# Substitutions in a nanobody against an archaeal ASCH domain

The nanobody covers a surface made mostly of beta strands, with a helix and several loops at its edges, where hydrophobic side chains lie among positively charged ones. This surface belongs to an ASCH domain-containing protein from Archaea.

Target sequence: MRFDVECVKQCLIEKGKVFTVRSYCLANANVYVDGVGICRRIRGFEVKQKSDLKKFVKLSGFGSVEEWWDKVSEFYGNKRKWLYLVKRL

Starting nanobody: QVQLQESGGGLVQAGGSLRLSCKASGITVSTYEMTWYRQAPGKERELVALIDSDGDTSTVDSVKGRFTISRDNVQNTVYLEMNNLKPEDTAVYYCNAGNVSTGEDYWGQGTQVTVSS

A model of the two together, with the target as the first chain:
Amino acid sequence: MRFDVECVKQCLIEKGKVFTVRSYCLANANVYVDGVGICRRIRGFEVKQKSDLKKFVKLSGFGSVEEWWDKVSEFYGNKRKWLYLVKRL
Amino acid sequence: QVQLQESGGGLVQAGGSLRLSCKASGITVSTYEMTWYRQAPGKERELVALIDSDGDTSTVDSVKGRFTISRDNVQNTVYLEMNNLKPEDTAVYYCNAGNVSTGEDYWGQGTQVTVSS
């Protein structure tokens, strides 16, 4: 599992877990994260709008939901997307 | 409202066994990601084992083959079976209940495990 946004990867390293958004609906799995090691990826819900992310910001690596949504929109645009929790094992 | 109560800790000789329990109230454990963490003095808290809502389990390499997480949905309780205990397993063990869909994150108070040589 790839983390291209450094603040998200740092959150996983420092806090041991992070909420992140991906454009594929993926089952729960153990995944390797480069520079971190083996993690558990847990699927949440389909993200349809910025306000869906508001309560998860504190463990996202972003300073605000606006900053997080701007990055999500940059990567995925109008594609369907899902919230995941990633926990370092 | 939501409470997680750990029990089963104590003092044990190296090579011994313990079973930790996490009894939940206010939530149904089978719908949560249930995780055991531990924290030794002067160290950061670390994940030990988890069981997700599908019943799939994961353990960290340092305890693989020695620790087993399990769930009893009738008793609404999660267990950590610890075998072949070592002094480096000495820590406070915490139960955590998370739900990725709601953002819920609940913690127990912890139970002390001390492994003597």

Residues are numbered sequentially along each chain, without an antibody numbering scheme. All structures and effects here are computational predictions, and real binding may differ.

At the start, the binder's first hypervariable loop, CDR1, rests E33 against target I42 and hydrogen bonds through T35 to target K87. In CDR2, L50, D52 and D56 gather around target R40, while framework residues L47 and V60 cover target L89. In CDR3, V100 sits in a largely hydrophobic patch and D105 pairs with target K17. Every substitution below is in the binder, and each mutant is made from the running best, initially this starting design.

Mutant 1. In terms of predicted binding, V100I with D105N is a large step backward from the running best. Binder V100 lies against target F19, I42, G44 and L85, and D105 forms a salt bridge with target K17, but the mutant cannot be placed reliably. Extra bulk or lost charge could be responsible, and the pair does not tell us which.

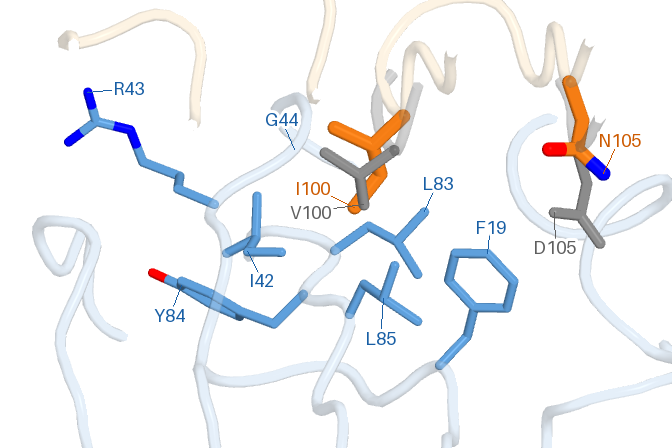
V100I and D105N near target F19, I42, G44 and L85, with old side chains in gray, new ones in orange and target residues in blue. Each close-up shows one of several predicted models, with close polar atoms joined by dashes; some don't hold up in repeat predictions, and the text doesn't count them.

Mutant 2. The G98D variant is expected to gain affinity for the target. Glycine at this CDR3 position makes no lasting contact, whereas aspartate forms salt bridges with target K17 and K87 and rests against L85. Pairing with the lysines apparently outweighs the loss of binder V100's contact with target F19 and of T102's backbone hydrogen bond to target K55. G98D joins the running best.

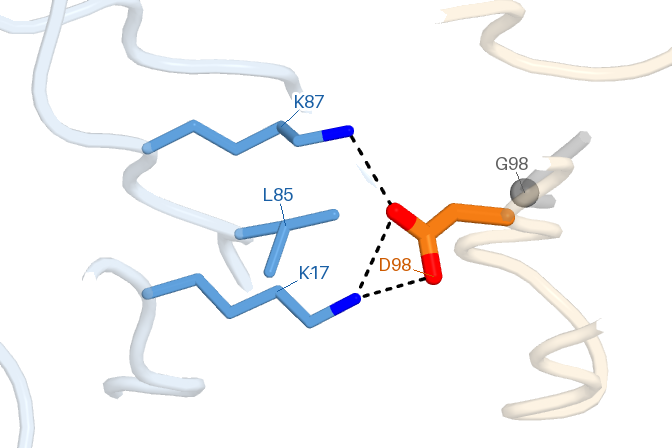
G98D with target K17, L85 and K87.

Mutant 3. The form carrying E33Y and D52T is modelled to grip the target much less tightly. No dependable complex emerges. Tyrosine may be too large for E33's place against target I42, and threonine lacks the charge that pairs D52 with target R40. Either could account for the result.

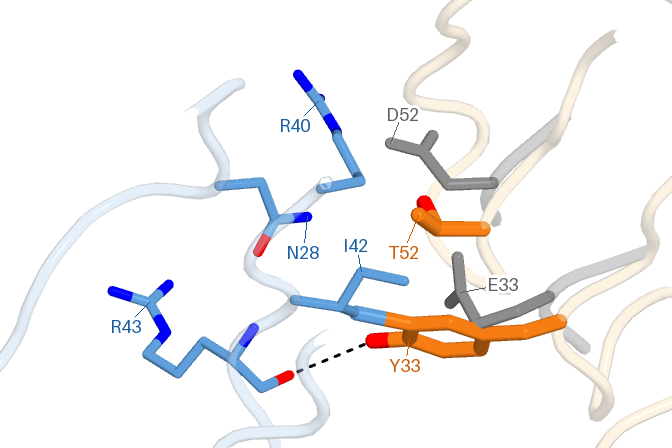
E33Y and D52T with target N28, R40, I42 and R43.

Mutant 4. Here is what D52E and S101R do to this binder: they greatly raise predicted affinity. The longer glutamate keeps the hydrogen bond to target N28 and the salt bridge to R40, and now also lies against R40 and I42. In CDR3, serine only grazes target F45 and F56, while arginine hydrogen bonds to the backbone of target G44. Binder S58 loses its hydrogen bond to target N30, and V100 leaves target I42. Longer reach plausibly helps, though the credit cannot be divided. Both substitutions are carried forward.

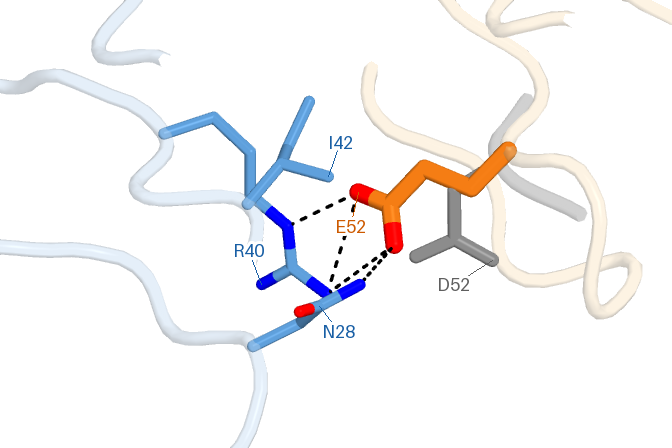
D52E with target N28, R40 and I42.

Mutant 5. For predicted binding, S58Y with T102S is a major setback. Binder S58, in CDR2, skims target N30, R40 and L89, and tyrosine skims only N30. Position 102 stays at the fringe of target K55 and F56 with either side chain. These faint contacts do not explain the loss.

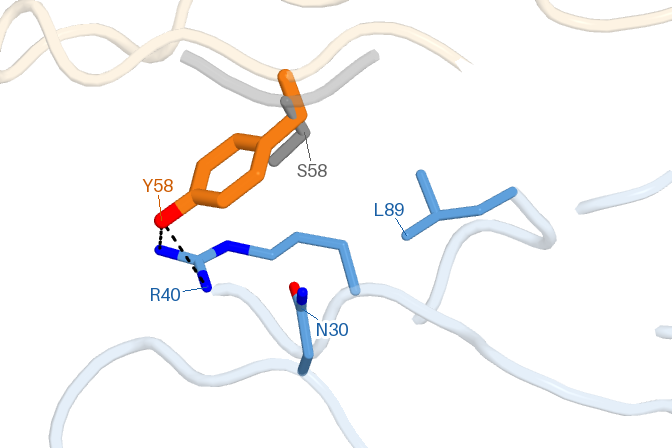
S58Y with target N30, R40 and L89.

Mutant 6. The L50I variant should roughly keep the affinity of the running best, according to the prediction. Isoleucine lies against target R40 as leucine does, suggesting that either similarly sized hydrophobic side chain serves. The running best retains leucine.

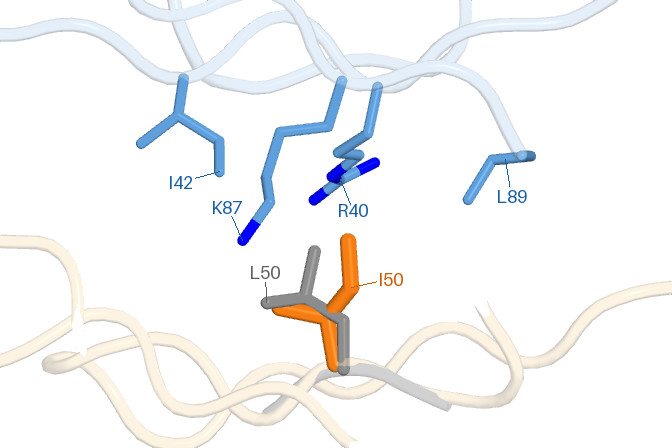
L50I with target R40, I42, K87 and L89.

Mutant 7. With D98E and G103W, the binder's computed grip is far weaker. Glutamate keeps the salt bridges to target K17 and K87 but leaves L85. Where glycine hardly meets the target's helix, tryptophan spreads over target F19, K55, F56, K58 and L59. Neighboring CDR3 residues gain contacts too, but binder L47, L50 and E52 lose their packing on target K87, R40 and I42, respectively. Added contact at one edge may come at the expense of fit elsewhere.

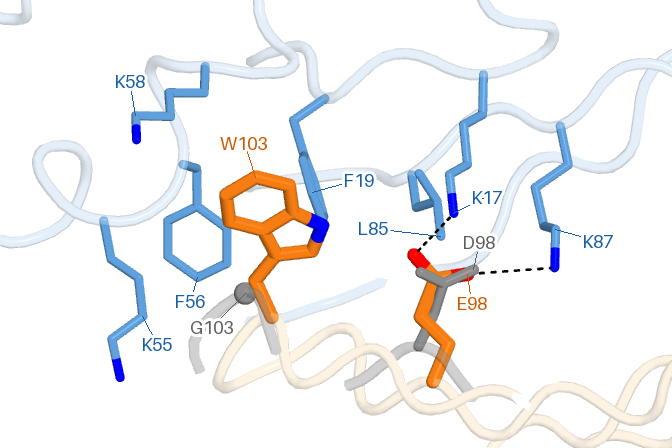
G103W and D98E with target K17, F19, K55, F56, K58, L85 and K87.

Mutant 8. E33D sharply lowers predicted affinity. Glutamate rests against target I42, but with aspartate the model finds no convincing arrangement. Aspartate has less nonpolar surface and holds its charge closer to the backbone, which may suit a hydrophobic neighbor poorly.

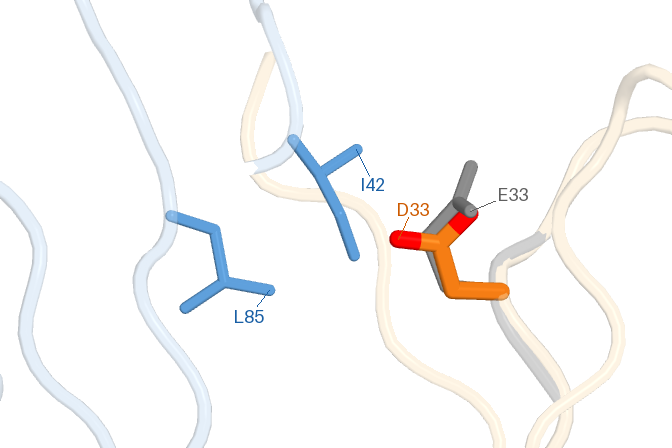
E33D, overlaid on the earlier design's pose, with target I42 and L85.

Mutant 9. In terms of modelled binding, T35I with S58R falls far behind the running best. The mutant's placement is uncertain. Isoleucine cannot make T35's hydrogen bond to target K87, and arginine would put a large positive group near target R40, where serine is barely involved. Both are plausible costs.

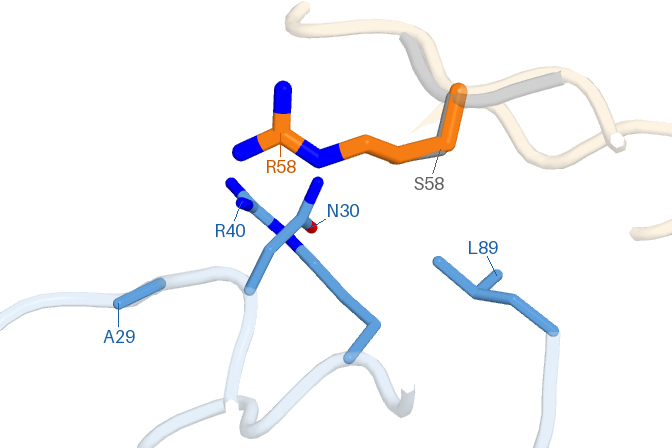
S58R, overlaid on the earlier design's pose, with target A29, N30, R40 and L89.

Mutant 10. The variant with D98R and R101S is predicted to lose much of its affinity. Again there is no trustworthy complex to inspect. Reversing the charge beside target K17 and K87 would turn attraction into repulsion, although removing the arginine that bonds to target G44 may also contribute.

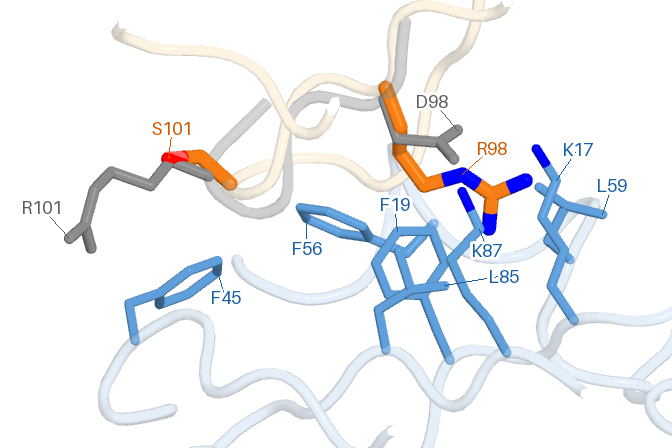
D98R and R101S, overlaid on the earlier design's pose, with target K17, F45, F56, L85 and K87.

Mutant 11. The form with E52G and G103E is expected to hold the target far less tightly. Its position on the target is unresolved. Glycine removes the side chain that engages target N28, R40 and I42, a likely cost. The effect of glutamate at 103, near the target's helix, cannot be separated out.

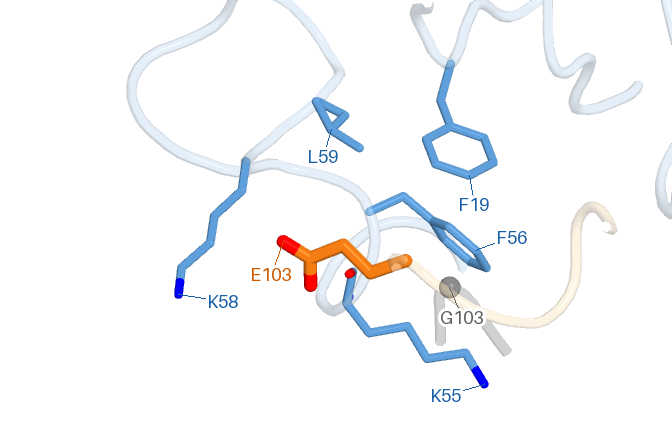
G103E with target F19, K55, F56, K58 and L59.

Mutant 12. Together, E33N and E52D bring predicted affinity down steeply. Asparagine still meets target I42, and aspartate still bonds with target N28 and R40, but the extra packing of E52 disappears, as does binder D98's contact with target L85. Binder D54 gains a hydrogen bond to target N28, and S58 regains target N30 and L89, evidently without compensating. This fits a preference for glutamate at 52, though E33N may share the blame.

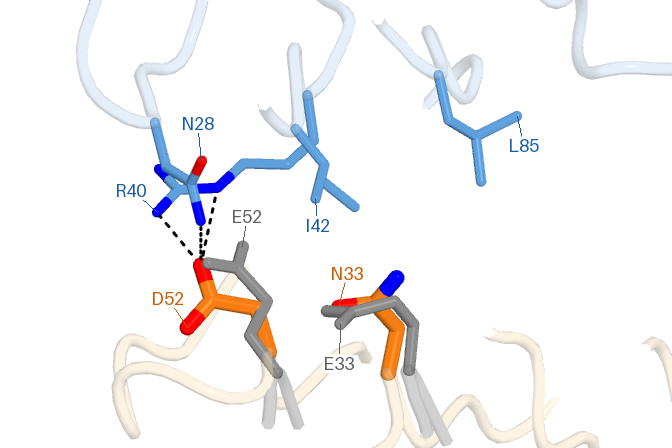
E52D and E33N with target N28, R40, I42 and L85.

Mutant 13. For computed binding, D98E with R101S is a long step backward. Glutamate preserves the contacts with target K17, K87 and L85. Serine loses the hydrogen bond to target G44, while binder V100 regains target I42. The lost bond or a strained fit for glutamate might matter, but the contacts change little for so large a drop.

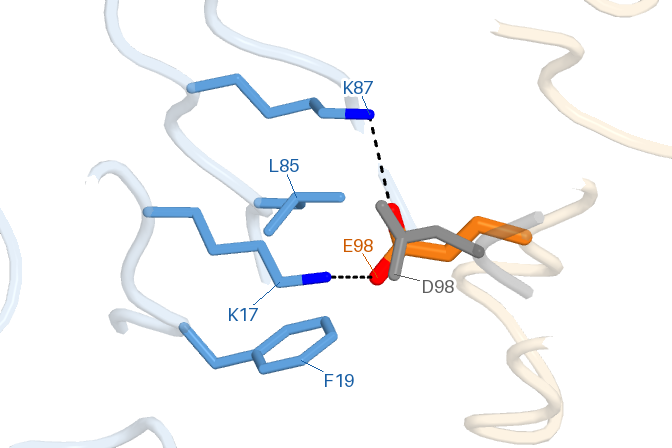
D98E with target K17, F19, L85 and K87.

Mutant 14. The D56L variant is predicted to keep about the same affinity. Aspartate forms a salt bridge with target R40, which leucine only brushes. That bridge seems dispensable, perhaps because binder E52 already pairs with the same arginine. D56 stays in the running best.

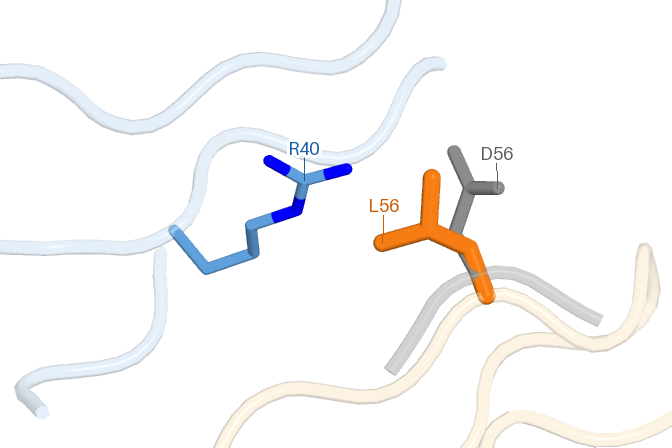
D56L with target R40.

Mutant 15. Carrying L50F and D98E, the binder is modelled to grip much more loosely. Phenylalanine extends beyond target R40 to I42, K87 and L89, but glutamate at 98 keeps only target K17. Binder L47 also loses target L89, and D105 loses its salt bridge to target K17. The ring may crowd the interface, although D98E, present in mutants 7 and 13 as well, is also a suspect.

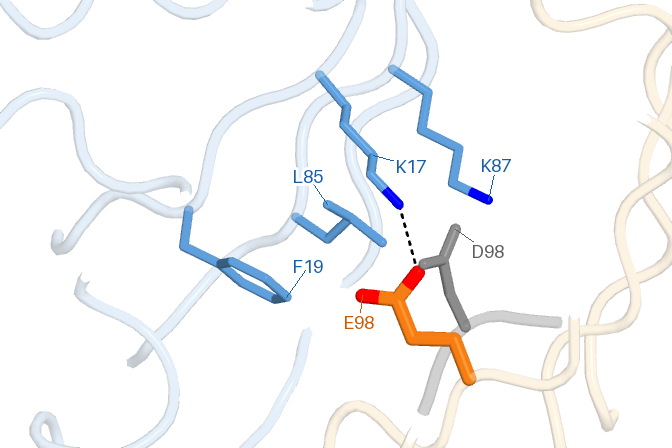
D98E with target K17, F19, L85 and K87.

Mutant 16. Here is what E33V and N96E do: they raise predicted affinity. Valine keeps the contact with target I42 and offers a nonpolar partner for it. At the base of CDR3, asparagine scarcely reaches target K17 and K87, whereas glutamate forms salt bridges with them. Both changes make chemical sense, and neither is tested alone. The pair enters the running best.

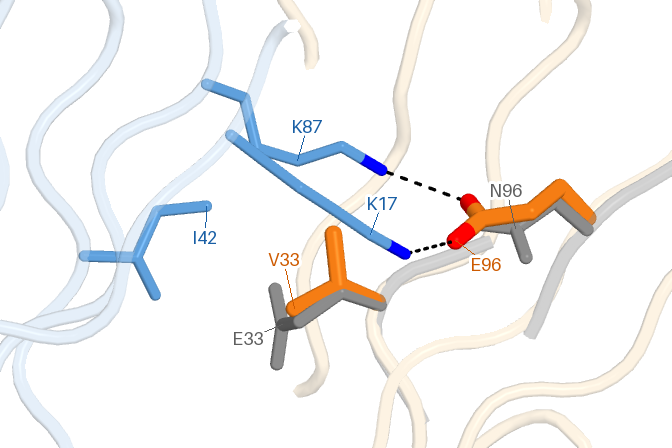
N96E and E33V with target K17, I42 and K87.

Mutant 17. In terms of predicted binding, L50I on this updated background is neither a clear gain nor a clear loss. Both side chains again rest against target R40, so the swap appears tolerated here too. Leucine remains.

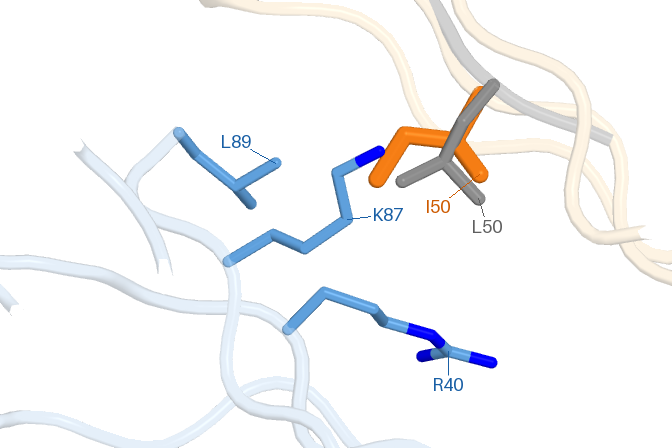
L50I with target R40, K87 and L89.

Mutant 18. The R101N variant is expected to roughly match the affinity of the running best. Arginine now lies against target F45, and asparagine only grazes target G44, F45 and F56. Arginine thus seems unnecessary in this background, which hints that D52E matters more in mutant 4 and D98E in mutant 13. R101 is retained.

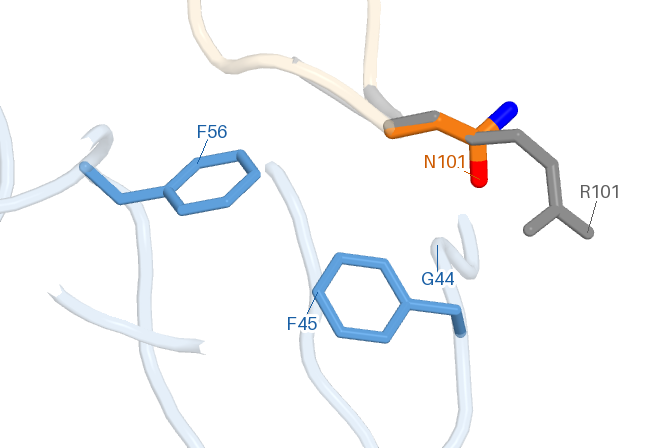
R101N with target G44, F45 and F56.

Mutant 19. The form with L50W and S58A is computed to grip the target far less tightly. The model cannot settle on a complex. Tryptophan may overfill leucine's place beside target R40. Alanine removes only marginal contacts, but its share of the effect is unknown.

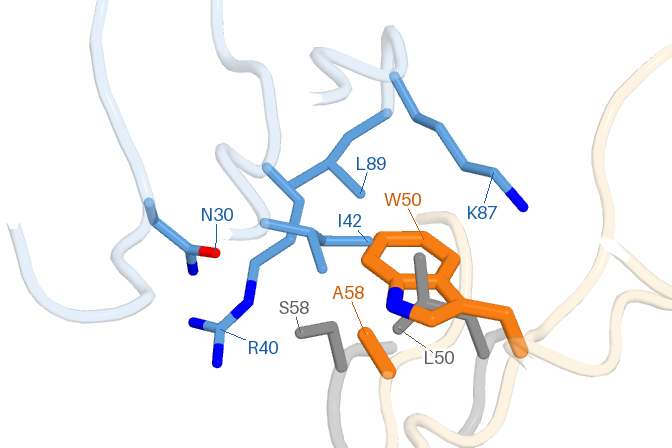
L50W and S58A with target N30, R40, I42, K87 and L89.

The best design overall is mutant 16, which carries E33V, D52E, N96E, G98D and S101R. It is predicted to bind far better than the starting nanobody, and its interface is modelled with confidence.

Final sequence: QVQLQESGGGLVQAGGSLRLSCKASGITVSTYVMTWYRQAPGKERELVALIESDGDTSTVDSVKGRFTISRDNVQNTVYLEMNNLKPEDTAVYYCEADNVRTGEDYWGQGTQVTVSS

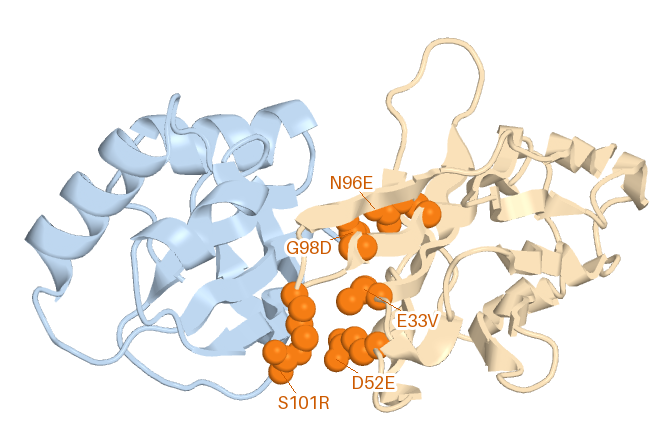
The whole final complex, with the target in pale blue, the binder in pale orange and side chains that differ from the start as orange spheres.

The predictions favor a binder that brings negative charge to target K17 and K87, through E96, D98 and D105, with T35 hydrogen bonding to target K87. The clearest single gain is aspartate at 98. Around target N28, R40 and I42, they favor glutamate at binder position 52, supported by leucine or isoleucine at 50 and valine at 33. Binder V100 covers target L85, and L47 and V60 cover target L89, though these framework positions are untested. Binder position 56 tolerates leucine, and 101 tolerates asparagine.

The predictions argue against aspartate at binder position 33. With less certainty, since these substitutions only come in pairs, they also disfavor glutamate or arginine at 98, shorter side chains at 52, and bulky ones at 33, 50, 58 and 103. On this surface, well-placed acidic groups and modestly sized hydrophobic side chains fare better than large rings that simply touch more of the target.